Variants of a minibinder against a Streptomyces DUF5133 domain-containing protein

The target was a DUF5133 domain-containing protein from Streptomyces.

Target sequence: MLMAHPVILRGLVDRYHELLAQDSAQGSQETRCQLEDVTYTLCVSTGTRTADEALAVAEQQLTAALRDPALRVGRPLDAQLTAS

Starting binder sequence: MDILEDILFWMSRLEAAANETDDKELKRLVKKLIKNRDGSIEKLYEIAKEIEDYIVKNPEVPVPARAAAQTLAFLLDVAR

Predicted structure:
């Protein structure tokens, strides 16, 4: 089961909303490409096919992460990746 | 839920996406990334940044490759 890490999901959701706001205020080709890219990542990360579904899943995971703050703090991922 | 699993997943997706292109420079950079998969997170991050820089200069790179490269760089930045 591939579930996105809560820190990653928060970053992706925040970026999605930033780009959506930028597109609404001043649409550009670059902003639309970046929005397309982050939307793709959100869908892949949540196992969904649309931005709306991806956001709903991400919000549920982010809410669960607030109940378990250990998922956000003190994770020695560098040691895990380099140690086998 | 382990960020290392996400890193490995997105490395694999980036490799698959590069294989779907005729972009030899992207393929070269992605091959460099895969050759260093046992390296440190900082080494992988350096290579991921090279790939992002290439994509900035070549925006015609397809979405699956662009998204995978950006996501991988983000994950490595969080992990380092």

All structures and binding outcomes described here were predicted by computation, and none was measured.

Variant 1. The replacement M1→S changed the binder's N-terminal residue, a loop methionine that only grazed target M3, A4 and H5. The modelled interface improved, and S1 was carried forward. The binder shifted, and S1 hydrogen-bonded to the backbone of target M3, in part through its own backbone. A small polar residue probably let the two chain ends approach more closely than methionine had allowed.

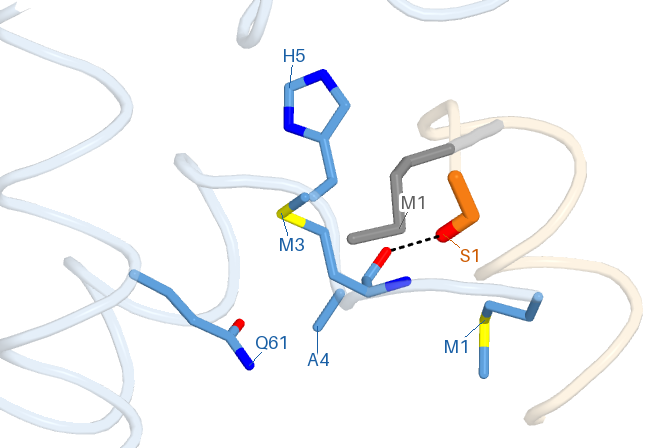
Binder M1→S near target M1, M3, A4 and H5, with the old side chain in gray, the new one in orange and target residues in blue. Here and below, any dashes link polar atoms that lie close in one sampled model; the discussion ignores those that don't recur across predictions.

Variant 2. In binder helix 4, F74→S replaced an aromatic ring that lay lightly against target V7, I8 and G11. Relative to the best design so far, the modelled interface deteriorated. Serine kept only a faint contact with target I8, the binder moved, and the backbone-to-backbone hydrogen bond between binder S1 and target M3 was lost. Even a loosely seated ring may have steadied the binder by covering this nonpolar patch.

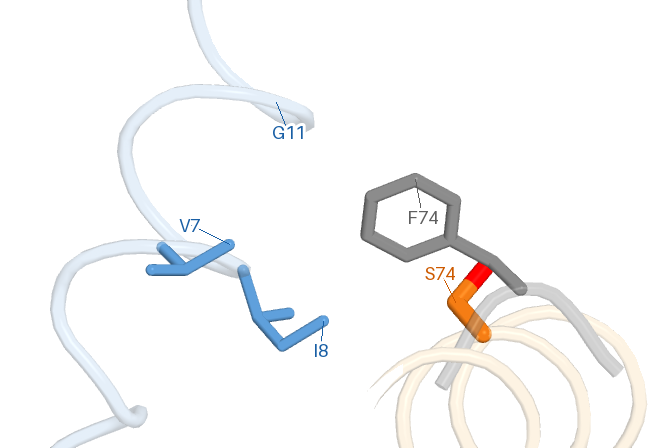
Binder F74→S beside target V7, I8 and G11.

Variant 3. L4→P put proline into binder helix 1, in place of a leucine with no consistent target contact. The modelled interface deteriorated. Proline made no lasting contact either, but the pose shifted, and binder S1 and D6 lost their hydrogen bonds to the backbone of target M3 and H5, respectively. Proline restricts the backbone and lacks an amide hydrogen, so it may have distorted the segment that positioned these neighbors.

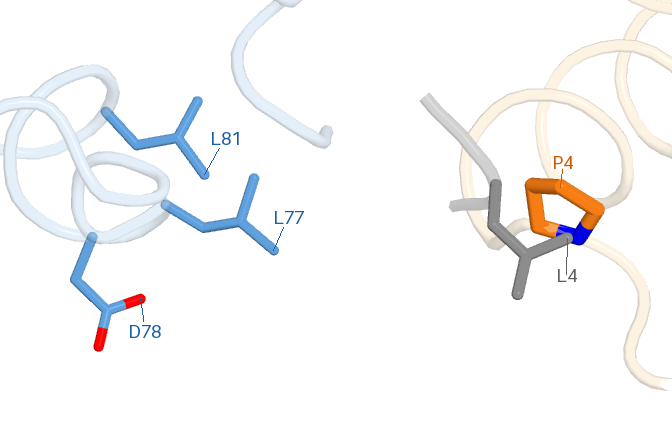
Binder L4→P with target L77, D78 and L81.

Variant 4. R66→V removed an arginine in binder helix 4 that formed salt bridges with target E36 and D37 and rested against D37. With this replacement the modelled interface deteriorated. The binder adopted a different pose, in which V66 brushed target I8 and L12. Valine cannot pair with acidic side chains, and the rearrangement suggested that the salt bridges had helped set the binder's orientation.

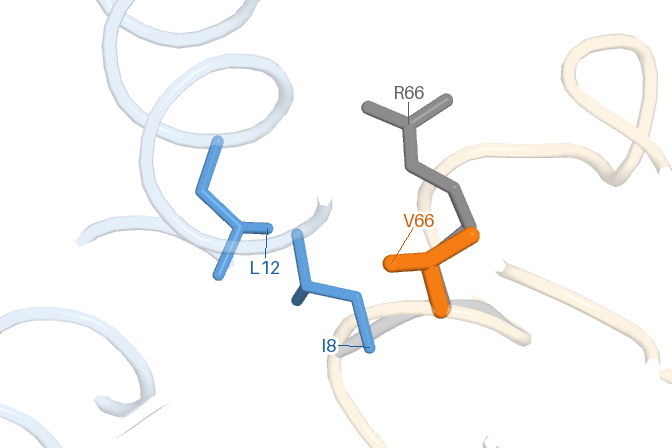
Binder R66→V with target I8 and L12, the old binder superimposed on the new pose.

Variant 5. L44→F enlarged a hydrophobic residue in binder helix 3 that had no regular contact with the target. The modelled interface improved greatly, and F44 joined S1 in the best design so far. Phenylalanine did not engage the target either, although the pose shifted and binder R66 gained packing against target C33. The contacts alone did not explain so large a gain; altered packing among the binder's own helices was one possibility.

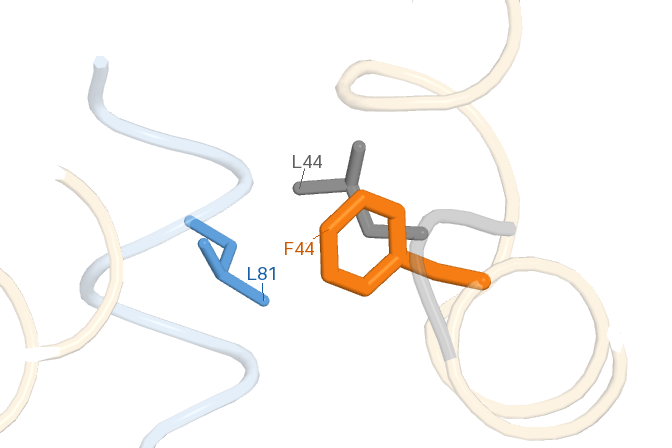
Binder L44→F with target L81.

Variant 6. I7→W introduced a large aromatic side chain into binder helix 1, where isoleucine had made no sustained target contact. The modelled interface was essentially unchanged, and I7 was retained. Tryptophan found no steady partner, while binder S1 lost a hydrogen bond to the backbone of target M3. The position apparently had room for extra bulk without putting it to use.

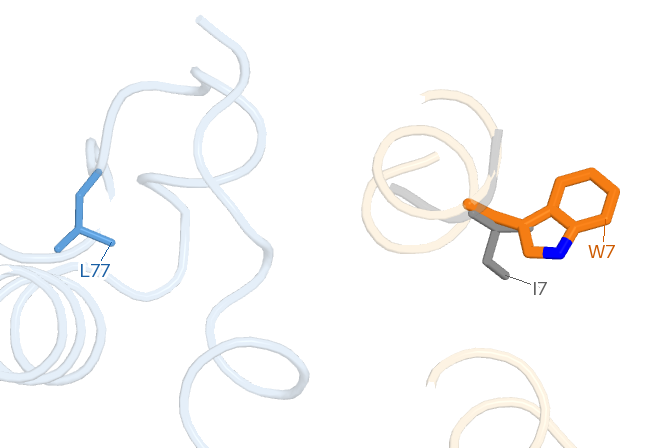
Binder I7→W with target L77.

Variant 7. W10→T shortened a residue of binder helix 1 whose indole ring packed against target T41 and V44. The modelled interface deteriorated sharply. Threonine made no stable contact with the target, and the hydrogen bond from binder R13 to target Y40 disappeared as well. The broad ring probably provided both the reach and the nonpolar surface needed to cover this part of the target helix.

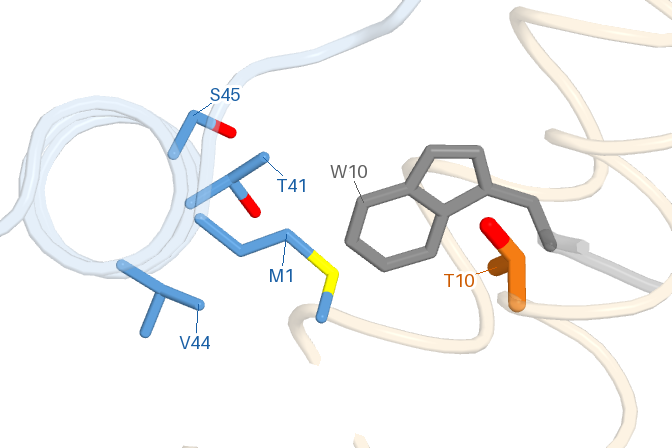
Binder W10→T with target M1, T41, V44 and S45.

Variant 8. Near the start of binder helix 1, I3→W replaced an isoleucine in light contact with target H5 and I8. The modelled interface deteriorated. Tryptophan packed against target V7, I8 and Q80, and binder Q70 gained packing with target D37, but binder S1 and D6 lost hydrogen bonds to the target backbone at M3 and H5. The bulky ring may have gained its contacts at the cost of the close fit between the N-terminal segments.

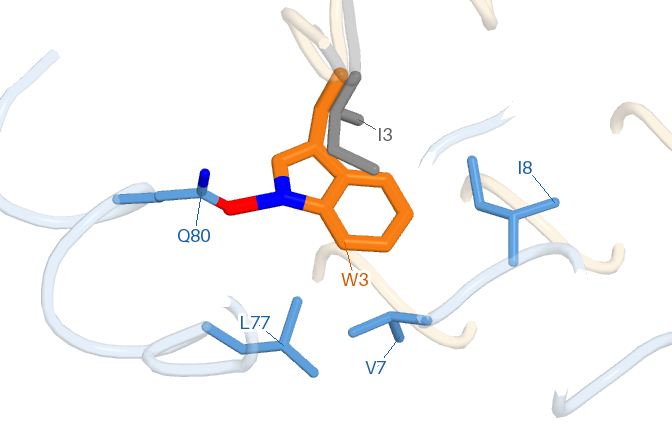
Binder I3→W with target V7, I8, L77 and Q80, the old binder superimposed on the new pose.

Variant 9. A67→S added a hydroxyl to an alanine of binder helix 4 that nestled against target D37 and Y40. The result was a deterioration of the modelled interface. Serine still packed against Y40 and formed a hydrogen bond to target T41, while binder T71 lost its own bond to that threonine. Binder R66 also lost its packing with target C33 and its salt bridge to E36. The hydroxyl appeared to compete with an existing bond and unsettle a snug site.

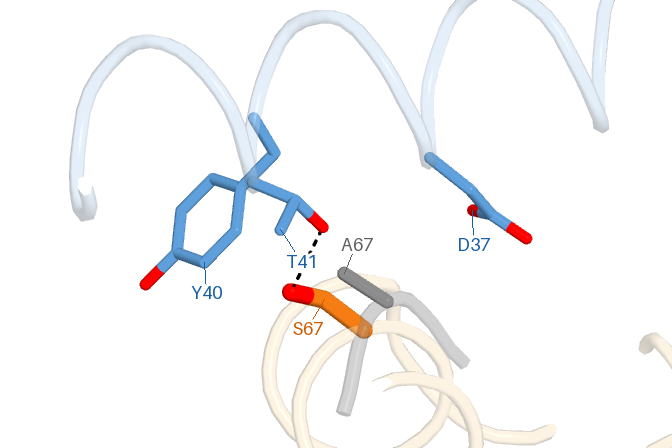
Binder A67→S beside target D37, Y40 and T41.

Variant 10. A67→L exchanged the same binder alanine, seated against target D37 and Y40, for a larger nonpolar residue. The modelled interface deteriorated severely. No reliable pose was obtained, so contacts could not be assigned to leucine. The likeliest reason was steric: a space suited to a methyl group could not take a larger side chain, however hydrophobic.

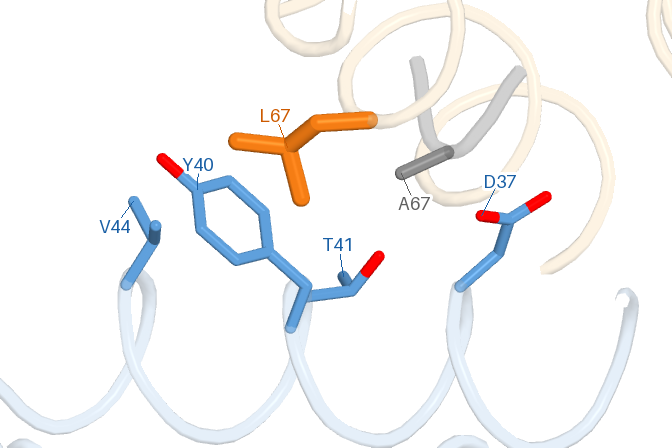
Binder A67→L with target D37, Y40, T41 and V44.

Variant 11. I3→Q placed a flexible polar side chain where the binder's isoleucine skimmed target H5 and I8. The modelled interface held roughly level, and the replacement was not kept. Glutamine packed against target H5, while binder R66 lost its packing with target C33. Taken with variant 8, this suggested that position 3 did not need to be hydrophobic and accepted a slender side chain more readily than a large ring.

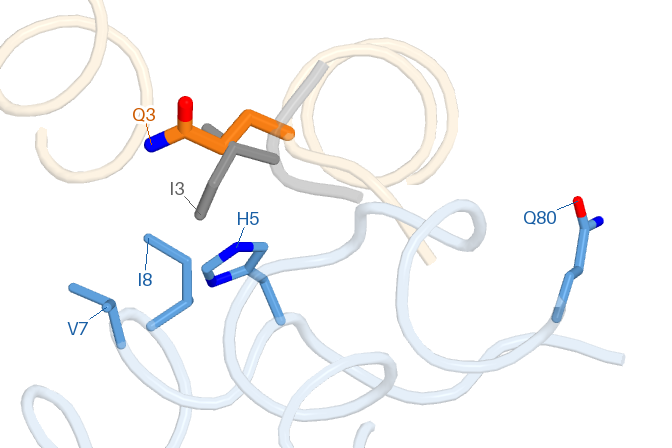
Binder I3→Q with target H5, V7, I8 and Q80.

Variant 12. P59→L and R66→L were made together. Binder P59, in a loop, had lightly touched target Q29 and C33, while R66 had packed against target C33 and D37 and formed salt bridges with E36 and D37. The modelled interface deteriorated greatly, and the binder could no longer be placed with confidence. Loss of the charge pairing was a plausible cause given variant 4, but removing proline could also have loosened the loop, and the two effects were not separated.

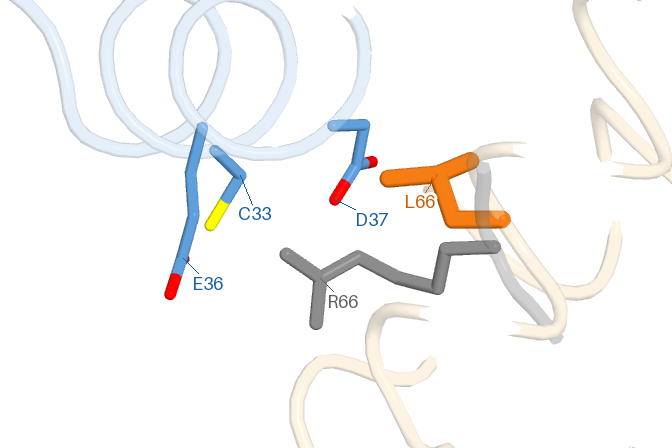
Binder R66→L with target C33, E36 and D37, the variant superimposed on the earlier design's pose.

Variant 13. L75→I swapped a leucine in binder helix 4, packed against target I8, for its beta-branched isomer. The modelled interface improved, and I75 was carried forward with S1 and F44. Isoleucine lay against the same target residue, and binder Q70 gained packing with target D37. The change in shape may have seated helix 4 more favorably while preserving the hydrophobic contact.

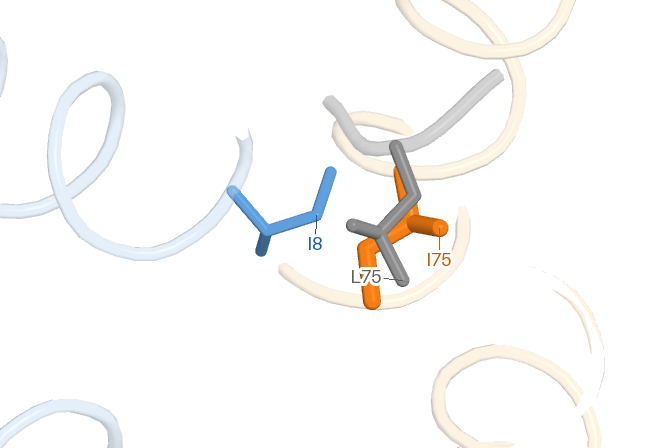
Binder L75→I beside target I8.

Variant 14. R13→Y replaced an arginine in binder helix 1 that hydrogen-bonded to target Y40 and leaned on V44. The modelled interface stayed about the same, so R13 remained. Tyrosine reproduced both interactions and added packing against target Y40. Positive charge therefore seemed dispensable here when the side chain still offered reach, nonpolar surface and a hydrogen-bonding tip.

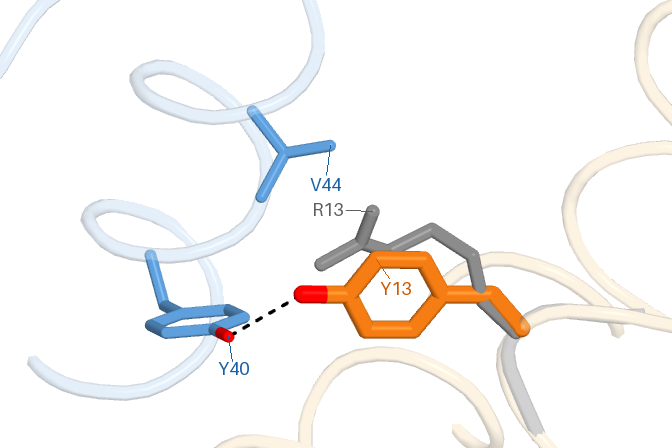
Binder R13→Y with target Y40 and V44, the old binder superimposed on the new pose.

Variant 15. P64→I changed a proline early in binder helix 4 that sat against target Y40. A large deterioration of the modelled interface followed. Isoleucine still met Y40, but binder V63 traded its contact with that tyrosine for one with target D37. Binder R66 and Q70 lost their packing with target C33 and D37, respectively. Proline's compact ring and fixed backbone had probably helped align this stretch of helix 4.

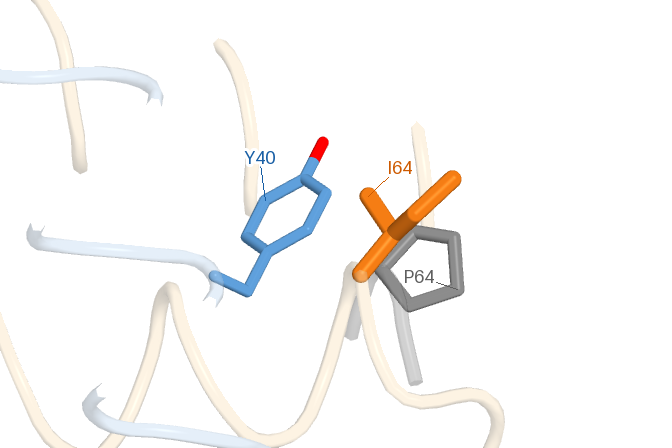
Binder P64→I with target Y40, the old binder superimposed on the new pose.

Variant 16. D2→L was combined with A67→T. Binder D2, in the N-terminal loop, had made marginal contact with target H5, and A67 had packed against target D37 and Y40. The modelled interface deteriorated markedly. Both new residues kept those partners, but the pose shifted: binder L4 came against target L81, binder V63 left target E36, and binder R66 lost its packing with target C33 and its salt bridge to E36. Crowding by threonine would fit the earlier results at position 67, although a contribution from L2 could not be excluded.

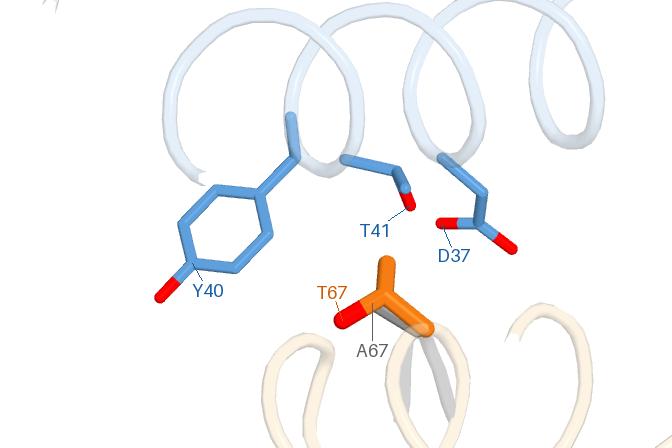
Binder A67→T with target D37, Y40 and T41, the old binder superimposed on the new pose.

Variant 17. A67→H introduced an imidazole ring where the binder's methyl group met target D37 and Y40. The modelled interface deteriorated steeply, leaving no dependable pose from which to read contacts. Polar histidine thus fared much as nonpolar leucine had, pointing to size as the main constraint at this position.

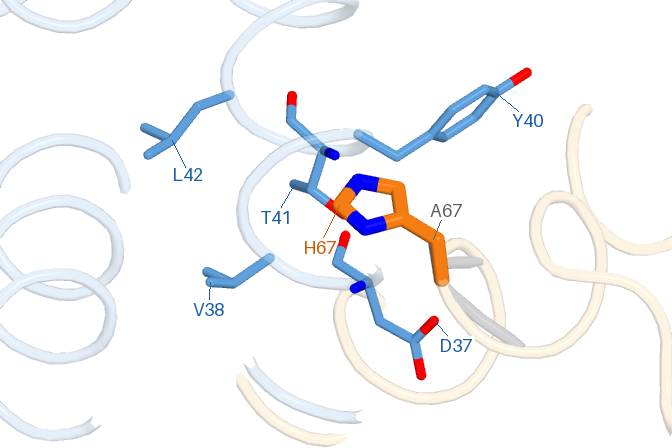
Binder A67→H with target D37, V38, Y40, T41 and L42, the variant superimposed on the earlier design's pose.

Variant 18. R66→E reversed the charge of the binder arginine paired with target E36 and D37. In the best design so far, it also packed against target C33 and D37 and hydrogen-bonded to the C33 backbone. The modelled interface deteriorated drastically, and the binder's placement became uncertain. Glutamate could not form those salt bridges and was probably repelled by the acidic pair.

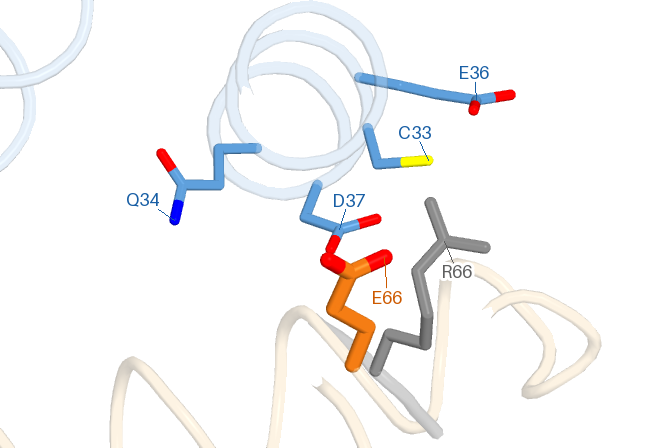
Binder R66→E with target C33, Q34, E36 and D37, the variant superimposed on the earlier design's pose.

Variant 19. D2→S was combined with Q70→R. Binder D2 had grazed target H5, while Q70 in helix 4 had hydrogen-bonded to and packed against target D37. The modelled interface improved, and both replacements were kept. S2 still touched H5 only lightly, whereas R70 formed salt bridges with target E30 and D37 and packed against Q34 and D37. Wider charge pairing along this acidic helix was a plausible explanation, but neither replacement was tested alone, and both made the binder's net charge more positive.

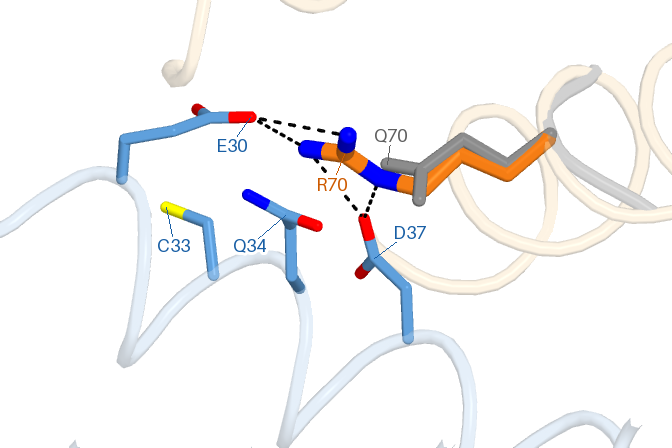
Binder Q70→R with target E30, C33, Q34 and D37.

Variant 19 was the best design overall, carrying M1→S, D2→S, L44→F, Q70→R and L75→I. Its interface was predicted with confidence and was greatly improved over that of the starting design.

Final binder sequence: SSILEDILFWMSRLEAAANETDDKELKRLVKKLIKNRDGSIEKFYEIAKEIEDYIVKNPEVPVPARAAARTLAFILDVAR

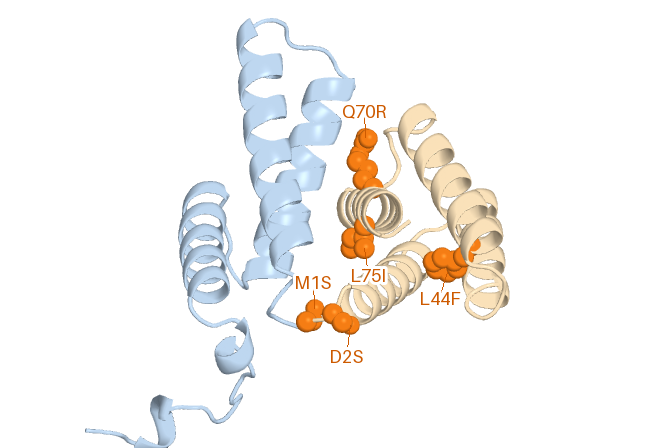
The final complex, with the target in pale blue, the binder in pale orange and the side chains that differ from the start as orange spheres.

The predictions favored a binder whose helix 4 brought long, positively charged side chains to target E30, E36 and D37. Arginine was preferred at binder position 66, and a second arginine at 70 was part of a favorable pair of replacements. Against target Y40, the fit called for compact binder residues, proline at 64 and alanine at 67, with binder T71 hydrogen-bonding to target T41 nearby. The nonpolar patch around target I8 was best served by phenylalanine at binder position 74 and isoleucine at 75.

In binder helix 1, the predictions favored tryptophan at 10 to cover target T41 and V44, and either arginine or tyrosine at 13 to hydrogen-bond to target Y40. Serine at binder position 1 suited the target's N-terminal backbone, and phenylalanine at 44 helped greatly without steady contact of its own. The changes to avoid in the binder, according to the models, were removing or reversing the charge at 66, exceeding the size of alanine at 67, exchanging P64 for isoleucine, trading the aromatic rings at 10 or 74 for small polar groups, and placing tryptophan at 3 or proline at 4.